# Redesigning a minibinder against an anti-anti-sigma factor

The target is an anti-anti-sigma factor from Catenuloplanes atrovinosus.

Target sequence: MTMSFTGDLDTDTAQEFSAAVLRTVDAHREPSVRIDLADVDFLAAAGVRALRHCQQYATGQGRRLVVCNPQPSVRHVLEIAAALDLLETAG

Starting binder: SPPASNPEIVISDKDVFIVPSKKGRFNIFHDGYMYEARAKKKGKLIVEVEGDEIKVTVNGEKVKVKKEPYLEQ

This is the structural model for those sequences.
Amino acid sequence: MTMSFTGDLDTDTAQEFSAAVLRTVDAHREPSVRIDLADVDFLAAAGVRALRHCQQYATGQGRRLVVCNPQPSVRHVLEIAAALDLLETAG
Amino acid sequence: SPPASNPEIVISDKDVFIVPSKKGRFNIFHDGYMYEARAKKKGKLIVEVEGDEIKVTVNGEKVKVKKEPYLEQ
């Protein structure tokens, strides 16, 4: 199962993003959830926290949540924030 | 003329790290915090650390930032 998002993941959008992901996780039984960041142009700290929260929620449900396709600036933010473990490693 | 990279980054104080993004958005990293910001115009970006706050200007105009921790607490 793959979810896609467009625009910014920041203080203004993080809560709504997190709520949407959690609703989708609750509505499906697939063992894996992938969040496609290809259309996310900007990631701030609130967005990193939201991704981490979503991953922890999925893990608590026995599911695996990973992110994929970060743009270079977004990947750099994930690296500095020590959140590269969120990325799908089998690329 | 060459396409503008936005903004033109100049760091004038202490250990800060800047990650520019599209549409004038950028993050400033300092001391375990991330400051999200937007430059409305291209220009010289100056970041100054004042105690536990930072002061950010672009072409001498103050830029609002939103300070957030980025590591788990």
């Amino acid at each position: 199962m793959t979810m896609s998002f467009t625009g910014d993941l920041d203080t203004d959008t993080a809560q709504e993003f997190s709520a949407a992901v959690l609703r989708t996780v609750d509505a499906h039984r697939e063992p894996s959830v992938r969040i496609d960041l290809a259309d996310v142009d900007f990631l701030a700290a609130a967005g990193v926290r939201a991704l981490r929260h979503c991953q922890q929620y999925a893990t608590g449900q026995g599911r695996r949540l990973v992110v994929c396709n970060p743009q270079p600036s977004v990947r750099h933010v994930l690296e500095i924030a020590a959140a590269l473990d969120l990325l799908e490693t089998a690329g | 003329s060459p396409p503008a990279s936005n903004p033109e980054i100049v760091i004038s104080d202490k250990d800060v790290f800047i990650v520019p993004s599209k549409k004038g958005r950028f993050n400033i990293f300092h001391d375990g915090y991330m400051y999200e910001a937007r430059a409305k115009k291209k220009g010289k970006l100056i970041v100054e650390v004042e105690g536990d706050e930072i002061k950010v200007t672009v072409n001498g105009e103050k830029v609002k930032v939103k300070k957030e921790p980025y590591l788990e607490q």

All structures and binding outcomes here are computed estimates, and none has been measured.

## The middle strands and their edges

What do R25N, N27L and F29W do to the starting binder?

Prediction: Predicted affinity decreases sharply, and the mutant cannot be placed reliably on the target. All three positions lie in strand 3. Originally, Arg25 forms salt bridges with target Asp8 and Asp10, Asn27 hydrogen-bonds to the backbone of target Leu43, and Phe29 rests on target Val77 and Ile80. Lost charge or added bulk could be responsible. The starting design remains the parent, the best design so far and the basis for the next mutant.

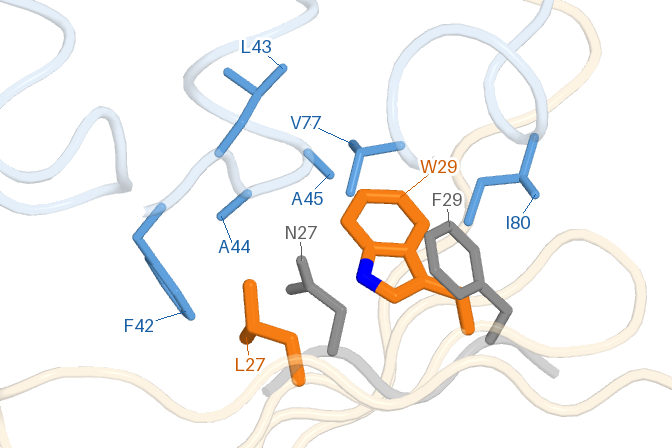
N27L and F29W near target Phe42, Leu43, Val77 and Ile80, with old side chains gray, new ones orange and target residues blue. Here and below, any dashes link polar atoms that lie close in one sampled model; the discussion ignores those that don't recur across predictions.

How does the binder respond to K22P and K66R?

Prediction: This mutant is a better predicted binder and becomes the parent. In strand 2, Pro22 still packs against target Asp41, although it gives up the lysine's salt bridge there and its hydrogen bond to target Gln71. In a loop, Arg66 keeps the salt bridge to target Asp12 and adds packing on target Thr11. That packing may help, as may proline's rigidity, but the two cannot be separated.

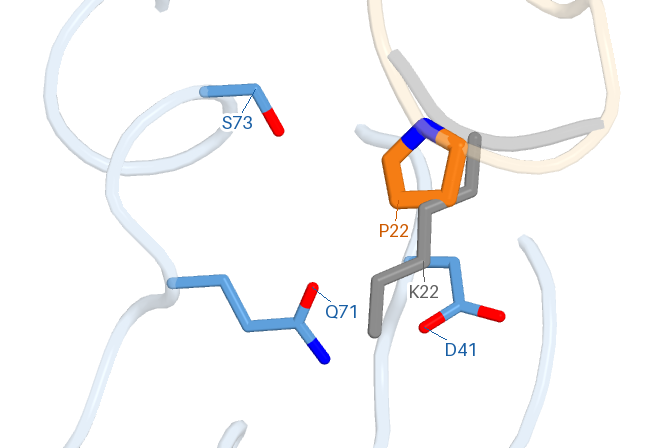
K22P beside target Asp41, Gln71 and Ser73.

What follows from V19F, R25S and L71F?

Prediction: The trio is predicted to weaken binding greatly, leaving no dependable pose. In the parent, Val19 of strand 2 sits against target Ser73, His76 and Val77, where phenylalanine may be too large, while loop residue Leu71 only grazes target Ala81. Ser25 also lacks arginine's charge and reach toward the target's aspartates.

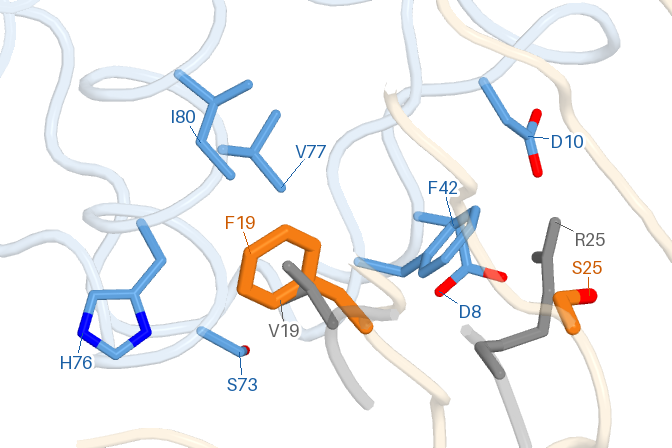
V19F and R25S with target Asp8, Asp10, Phe42, Ser73, His76 and Val77.

How do P22Y and E68N compare with the parent?

Prediction: The mutant is a much poorer predicted binder. Tyr22 keeps the packing on target Asp41 and adds a hydrogen bond to target Asp8. In the C-terminal loop, Asn68 trades a salt bridge with target Arg49 for a hydrogen bond to target Thr11. The binder's Lys23 and Arg38 also lose their salt bridges to target Asp41 and Asp8, respectively. New hydrogen bonds apparently do not repay the lost charge pairs.

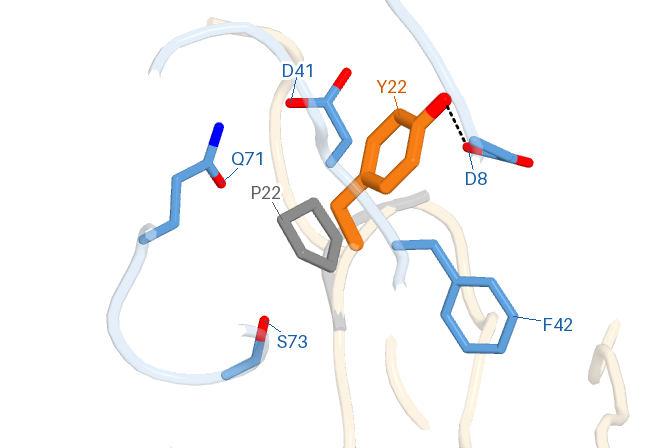
P22Y near target Asp8, Asp41 and Phe42.

## The sheet face and the C-terminal loop

What is the effect of F17V, S21M, R25E and L71T?

Prediction: Predicted affinity falls steeply, and no clear binding mode emerges. Glu25 would bring a negative charge toward target Asp8 and Asp10, making repulsion a plausible cause. However, the mutant also shrinks Phe17, which lies on target His76 and Ile80, and replaces Ser21, which hydrogen-bonds to target Ser73.

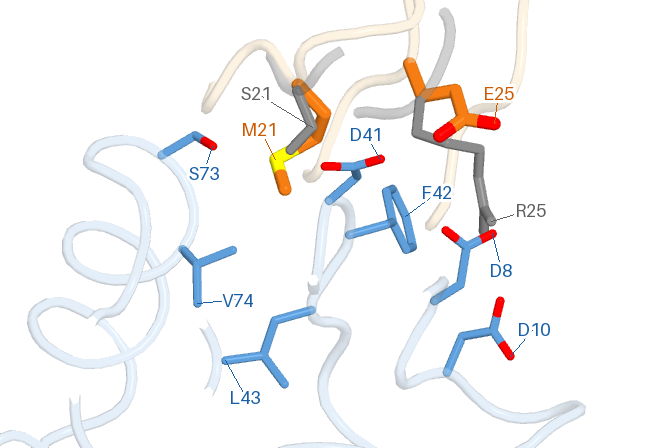
S21M and R25E with target Asp8, Asp10, Asp41 and Ser73.

What happens with K23R, N27H and P69D?

Prediction: Modelled binding is far weaker, with the pose left uncertain. Arg23 retains the charge that pairs this loop position with target Asp41. His27 introduces a ring where asparagine fits against target Phe42, and Asp69 replaces a rigid proline whose backbone hydrogen-bonds to target Arg49. Crowding or a looser loop could each contribute.

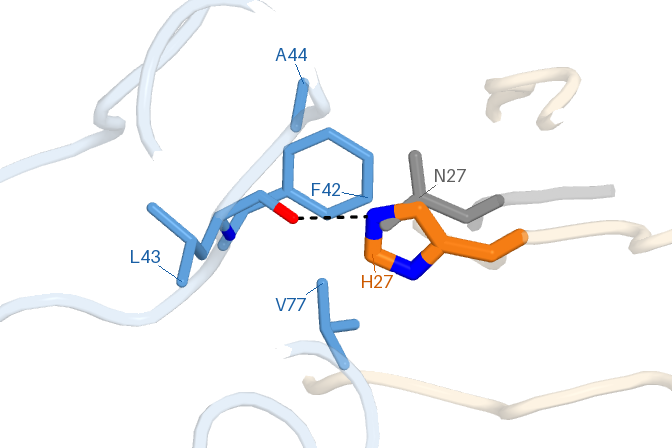
N27H beside target Phe42, Leu43 and Ala44.

How does a mutant carrying F17Y, N27F and L71V fare?

Prediction: It is a far poorer predicted binder, without a trustworthy model of the complex. Tyr17 adds only a hydroxyl to the ring facing target His76 and Ile80, and Val71 shortens a marginal contact. Phe27 is the largest change, suggesting, without proving, that space beside target Phe42 is limited.

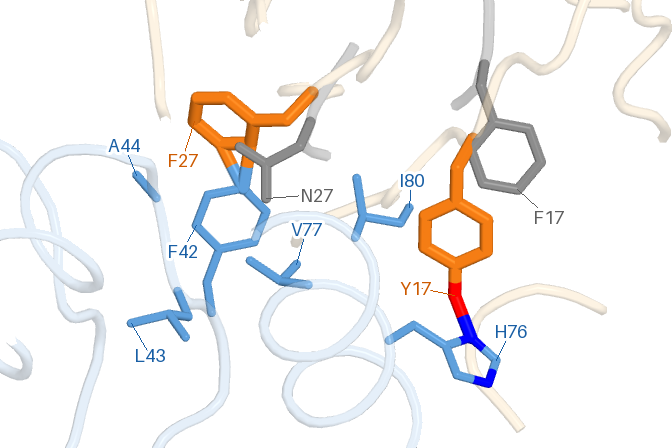
N27F and F17Y with target Phe42, Leu43, His76 and Ile80.

What comes of S21A, E68L and Y70W?

Prediction: Predicted affinity drops heavily, and the binder finds no convincing position. Ala21 cannot make serine's hydrogen bond to target Ser73, and Leu68 cannot pair with target Arg49. Trp70 enlarges the loop ring that lies on target Ile80 and Ala81. With no pose to inspect, the cause stays open.

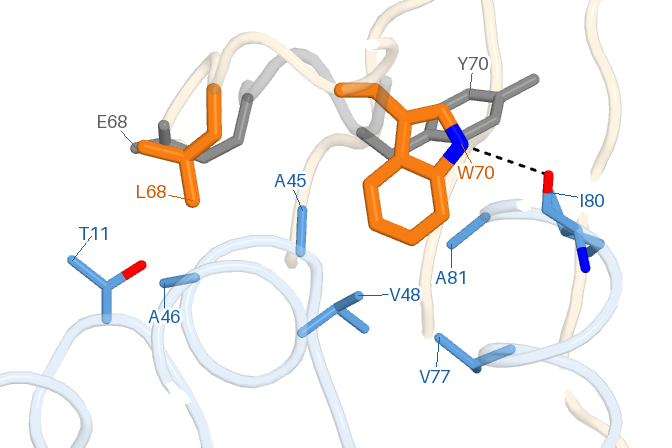
Y70W and E68L near target Thr11, Ala45, Ile80 and Ala81.

What do F17A, S21N, R25K and L71R do together?

Prediction: They are predicted to weaken binding severely, and the docking is unreliable. Lys25 stays positive but lacks arginine's broad guanidinium group, which may be needed to span target Asp8 and Asp10. Ala17 also removes the ring from target His76 and Ile80, so this is no clean comparison of lysine with arginine.

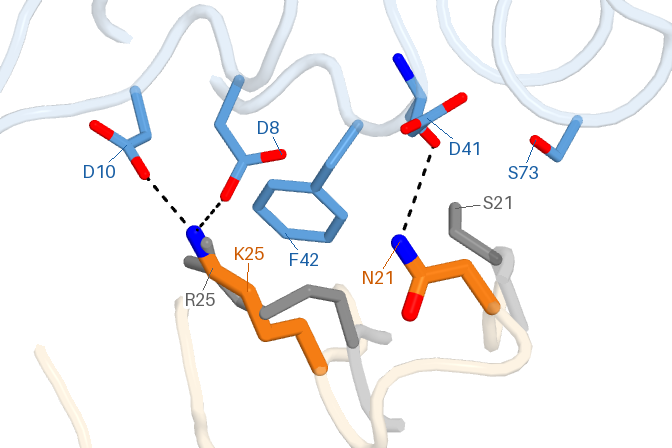
R25K and S21N with target Asp8, Asp10, Phe42 and Ser73.

## Strand 4 and its neighbours

Where do N27Q, E36N, R66D and Y70E leave the binder?

Prediction: Computed affinity is much lower, and no pose is well supported. Gln27 lengthens the side chain beside target Phe42, while Asn36 shortens a strand 4 residue that hydrogen-bonds to target Thr11. Asp66 reverses the charge facing target Asp12, and Glu70 replaces a ring on target Ile80 and Ala81 with an acid. Both new acids look poorly matched to their surroundings.

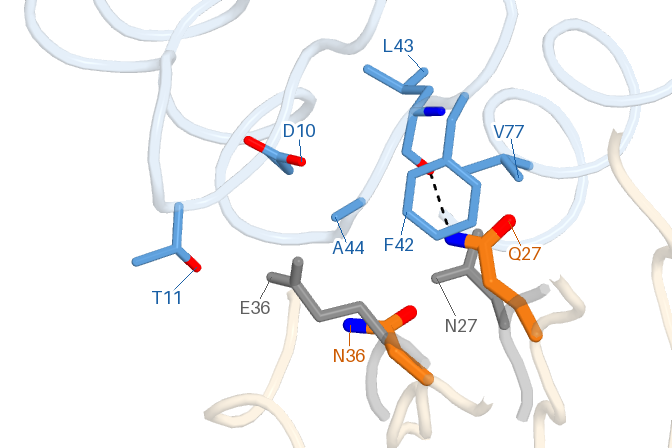
N27Q and E36N near target Asp10, Thr11, Phe42 and Leu43.

What is the result of P7N, N27A and E36P?

Prediction: Predicted affinity increases, and all three mutations pass into the new parent. Loop position 7 makes no lasting target contact. Ala27 and Pro36 give up hydrogen bonds to target Leu43 and Thr11, respectively, but both still pack on target Phe42. Pro36 also removes a negative charge close to target Asp10.

The binder's Glu68 now hydrogen-bonds to target Thr11 and the backbone of target Ala45 and Ala46. Its salt bridge to target Arg49 disappears, as does the one from binder Arg66 to target Asp12. Less repulsion and a snugger fit may outweigh these losses, though no mutation is tested alone.

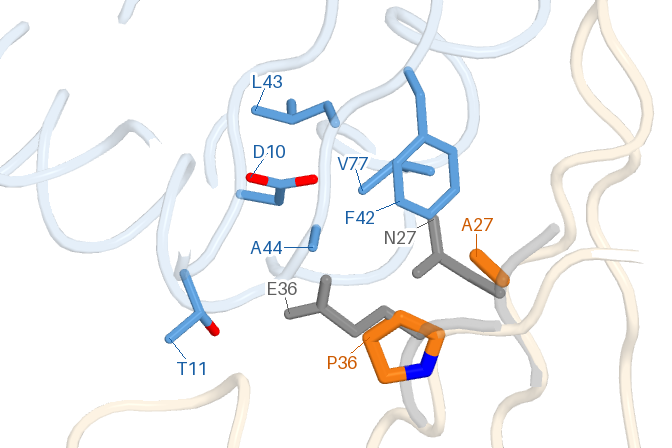
E36P and N27A with target Asp10, Thr11, Phe42 and Ala44.

How do F17I, P22N, K23H and M34E affect the interface?

Prediction: This mutant is a much poorer predicted binder. Ile17 only brushes target Ile80, Asn22 scarcely reaches target Gln71, and His23 loses the salt bridge to target Asp41. In strand 4, Glu34 keeps methionine's packing on target Ala44 and Ala45 and adds a backbone hydrogen bond to the latter. Burying an acid against these alanines may nevertheless be costly, as may losing Lys23 from the binder.

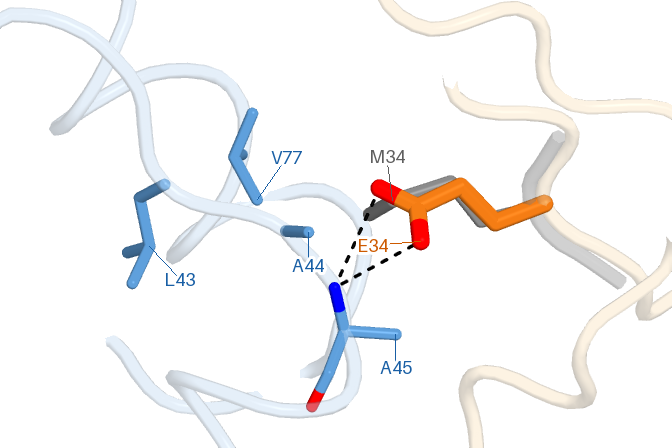
M34E beside target Leu43, Ala44 and Ala45.

## Around the target's Ser73 to Ala81 helix

What changes with F29L, E68D and Y70M?

Prediction: Predicted affinity decreases greatly. Leu29 keeps target Ile80 but loses target Val77, while Met70 keeps target Ala81 but loses target Ile80. Asp68 exchanges the hydrogen bond to target Thr11 for a salt bridge with target Arg49. The binder's Val19 also lifts off target His76 and Val77. Thinner hydrophobic coverage of this helix is the likeliest explanation.

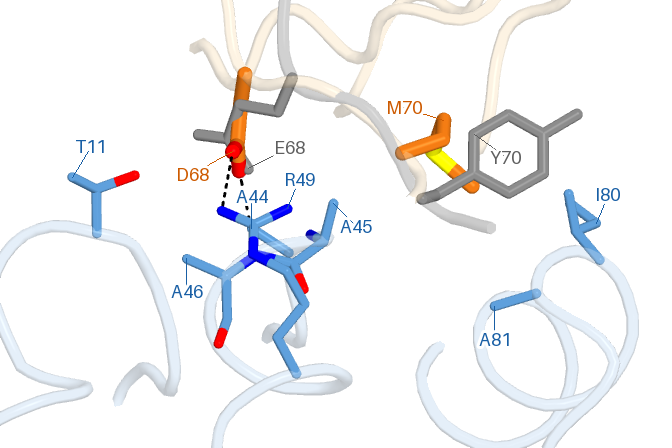
E68D and Y70M with target Ala45, Ala46, Arg49, Ile80 and Ala81.

What do D15N, S21A and R66K do to binding?

Prediction: Predicted affinity is essentially unchanged, and the parent is retained. Loop positions 15 and 66 make no persistent target contact before or after. Ala21 loses the hydrogen bond to target Ser73, while the binder's Pro22 settles against target Asp41. That hydrogen bond therefore appears dispensable.

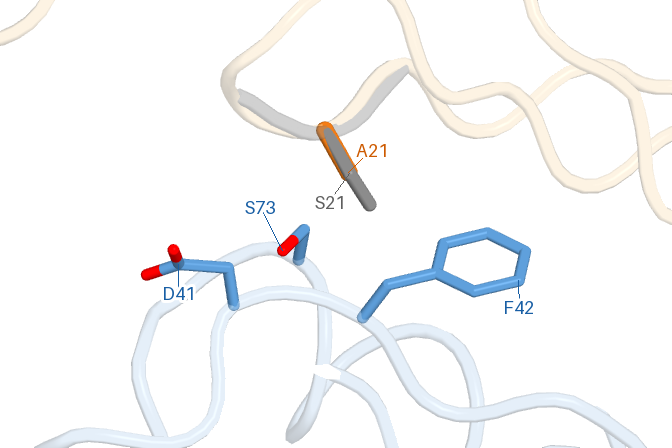
S21A near target Asp41, Phe42 and Ser73.

How does the pair F29L and Y70R perform?

Prediction: It is predicted to weaken binding substantially. Leu29 again loses target Val77, as does the binder's Val19. Arg70 abandons target Ile80 and Ala81, and its backbone takes over the hydrogen bond to target Arg49 from binder Pro69. The helix seems to favor the two aromatic rings, although their separate contributions are unresolved.

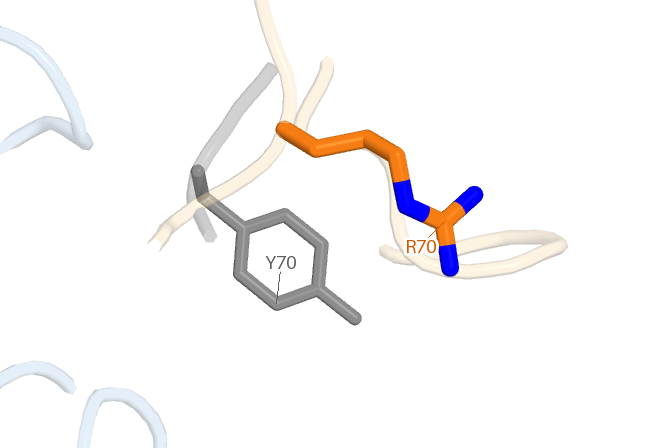
Y70R with the old binder overlaid on the new pose, where no target residue is near enough to be drawn.

What should be expected of R25Y, A27G and M34E?

Prediction: Expected affinity plunges, and the model cannot settle on a pose. Tyr25 cannot form salt bridges with target Asp8 and Asp10. Gly27 removes the methyl group touching target Phe42 and may loosen the strand, while Glu34 again directs an acid toward target Ala44 and Ala45.

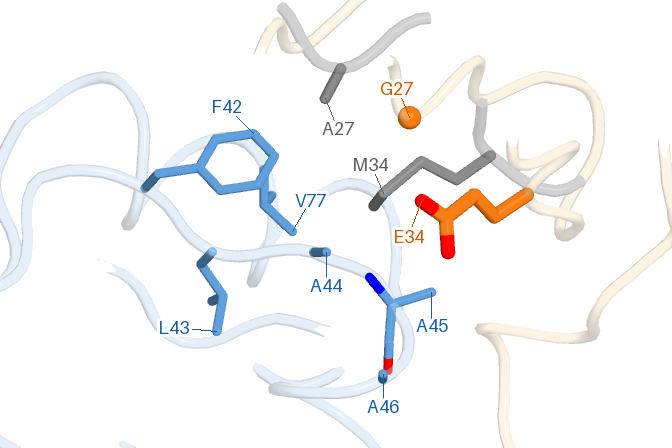
M34E and A27G with target Phe42, Ala44 and Ala45.

How do F17T, V19P, P22K and L71F play out?

Prediction: The mutant is a far poorer predicted binder, and its placement is doubtful. Pro19 removes a backbone amide hydrogen within strand 2 and could distort the stretch facing target Ser73, His76 and Val77. Thr17 drops the neighbouring ring, Lys22 restores the starting residue, and Phe71 adds bulk where leucine now packs on target Ala81.

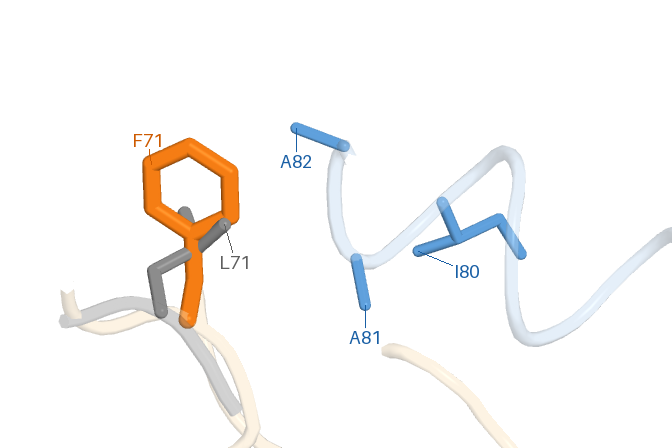
L71F near target Ile80, Ala81 and Ala82.

What is the outcome of K14P, F17K, S21A and G32K?

Prediction: The combination is predicted to strengthen binding and becomes the parent. Loop positions 14 and 32 have no sustained contact with the target. Lys17 merely grazes target Ile80, giving up phenylalanine's packing, and Ala21 again loses the bond to target Ser73. Elsewhere, binder Pro22 packs on target Asp41 and binder Glu72 gains a salt bridge to target Arg52. That bridge may help, but the mutated residues' own contacts do not explain the gain. The result does suggest that losing Phe17 from the binder was not the main problem in earlier mutants.

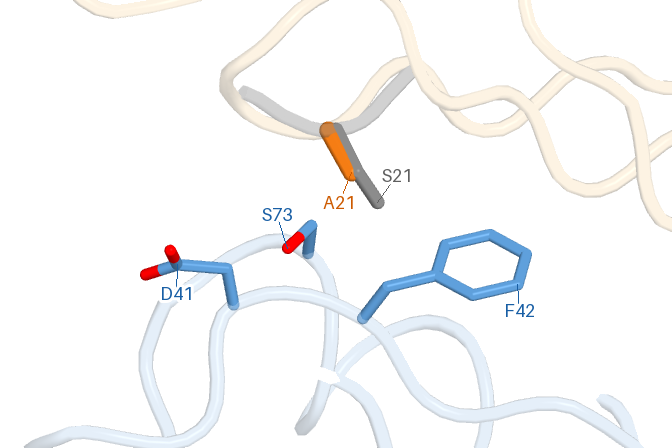
S21A with target Asp41, Phe42 and Ser73.

## What this target wants from a binder

The best design carries P7N, K14P, F17K, S21A, K22P, N27A, G32K, E36P and K66R. It is a far better predicted binder than the start, with a confidently modelled interface.

Final sequence: SPPASNNEIVISDPDVKIVPAPKGRFAIFHDKYMYPARAKKKGKLIVEVEGDEIKVTVNGEKVKVRKEPYLEQ

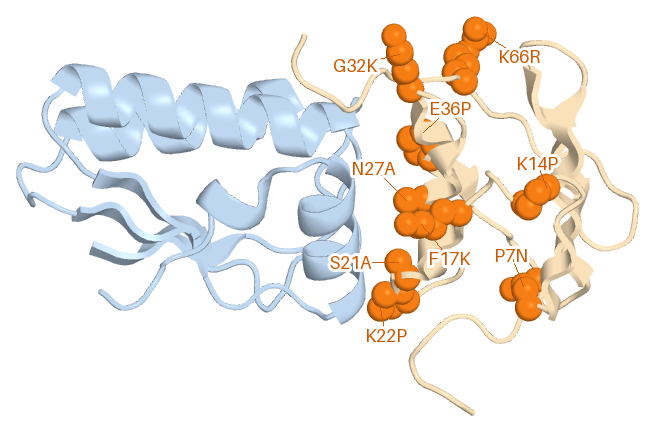
The whole final complex, with the target pale blue, the binder pale orange and side chains that differ from the start as orange spheres.

The predictions favor positive binder residues at the target's acidic edge: Arg25 for target Asp8 and Asp10, Arg38 for target Asp8, and Lys23 for target Asp41. Around target Phe42, Ala44 and Ala45, they favor nonpolar side chains, namely the binder's compact Ala27 and Pro36 together with Met34.

The target helix bearing Val77, Ile80 and Ala81 is best covered by the binder's hydrophobic Val19 and Leu71 and aromatic Phe29 and Tyr70. Nearby, binder Glu68 accepts hydrogen bonds from the backbone of target Ala45 and Ala46, and binder Glu72 pairs with target Arg52. The binder needs neither a ring at position 17 nor a hydroxyl at 21.

Because every mutant combines several changes, the warnings are inferences. The predictions argue against replacing the binder's Arg25, Phe29 or Tyr70, putting bulk at its position 27, or placing an acid at its positions 34 or 36.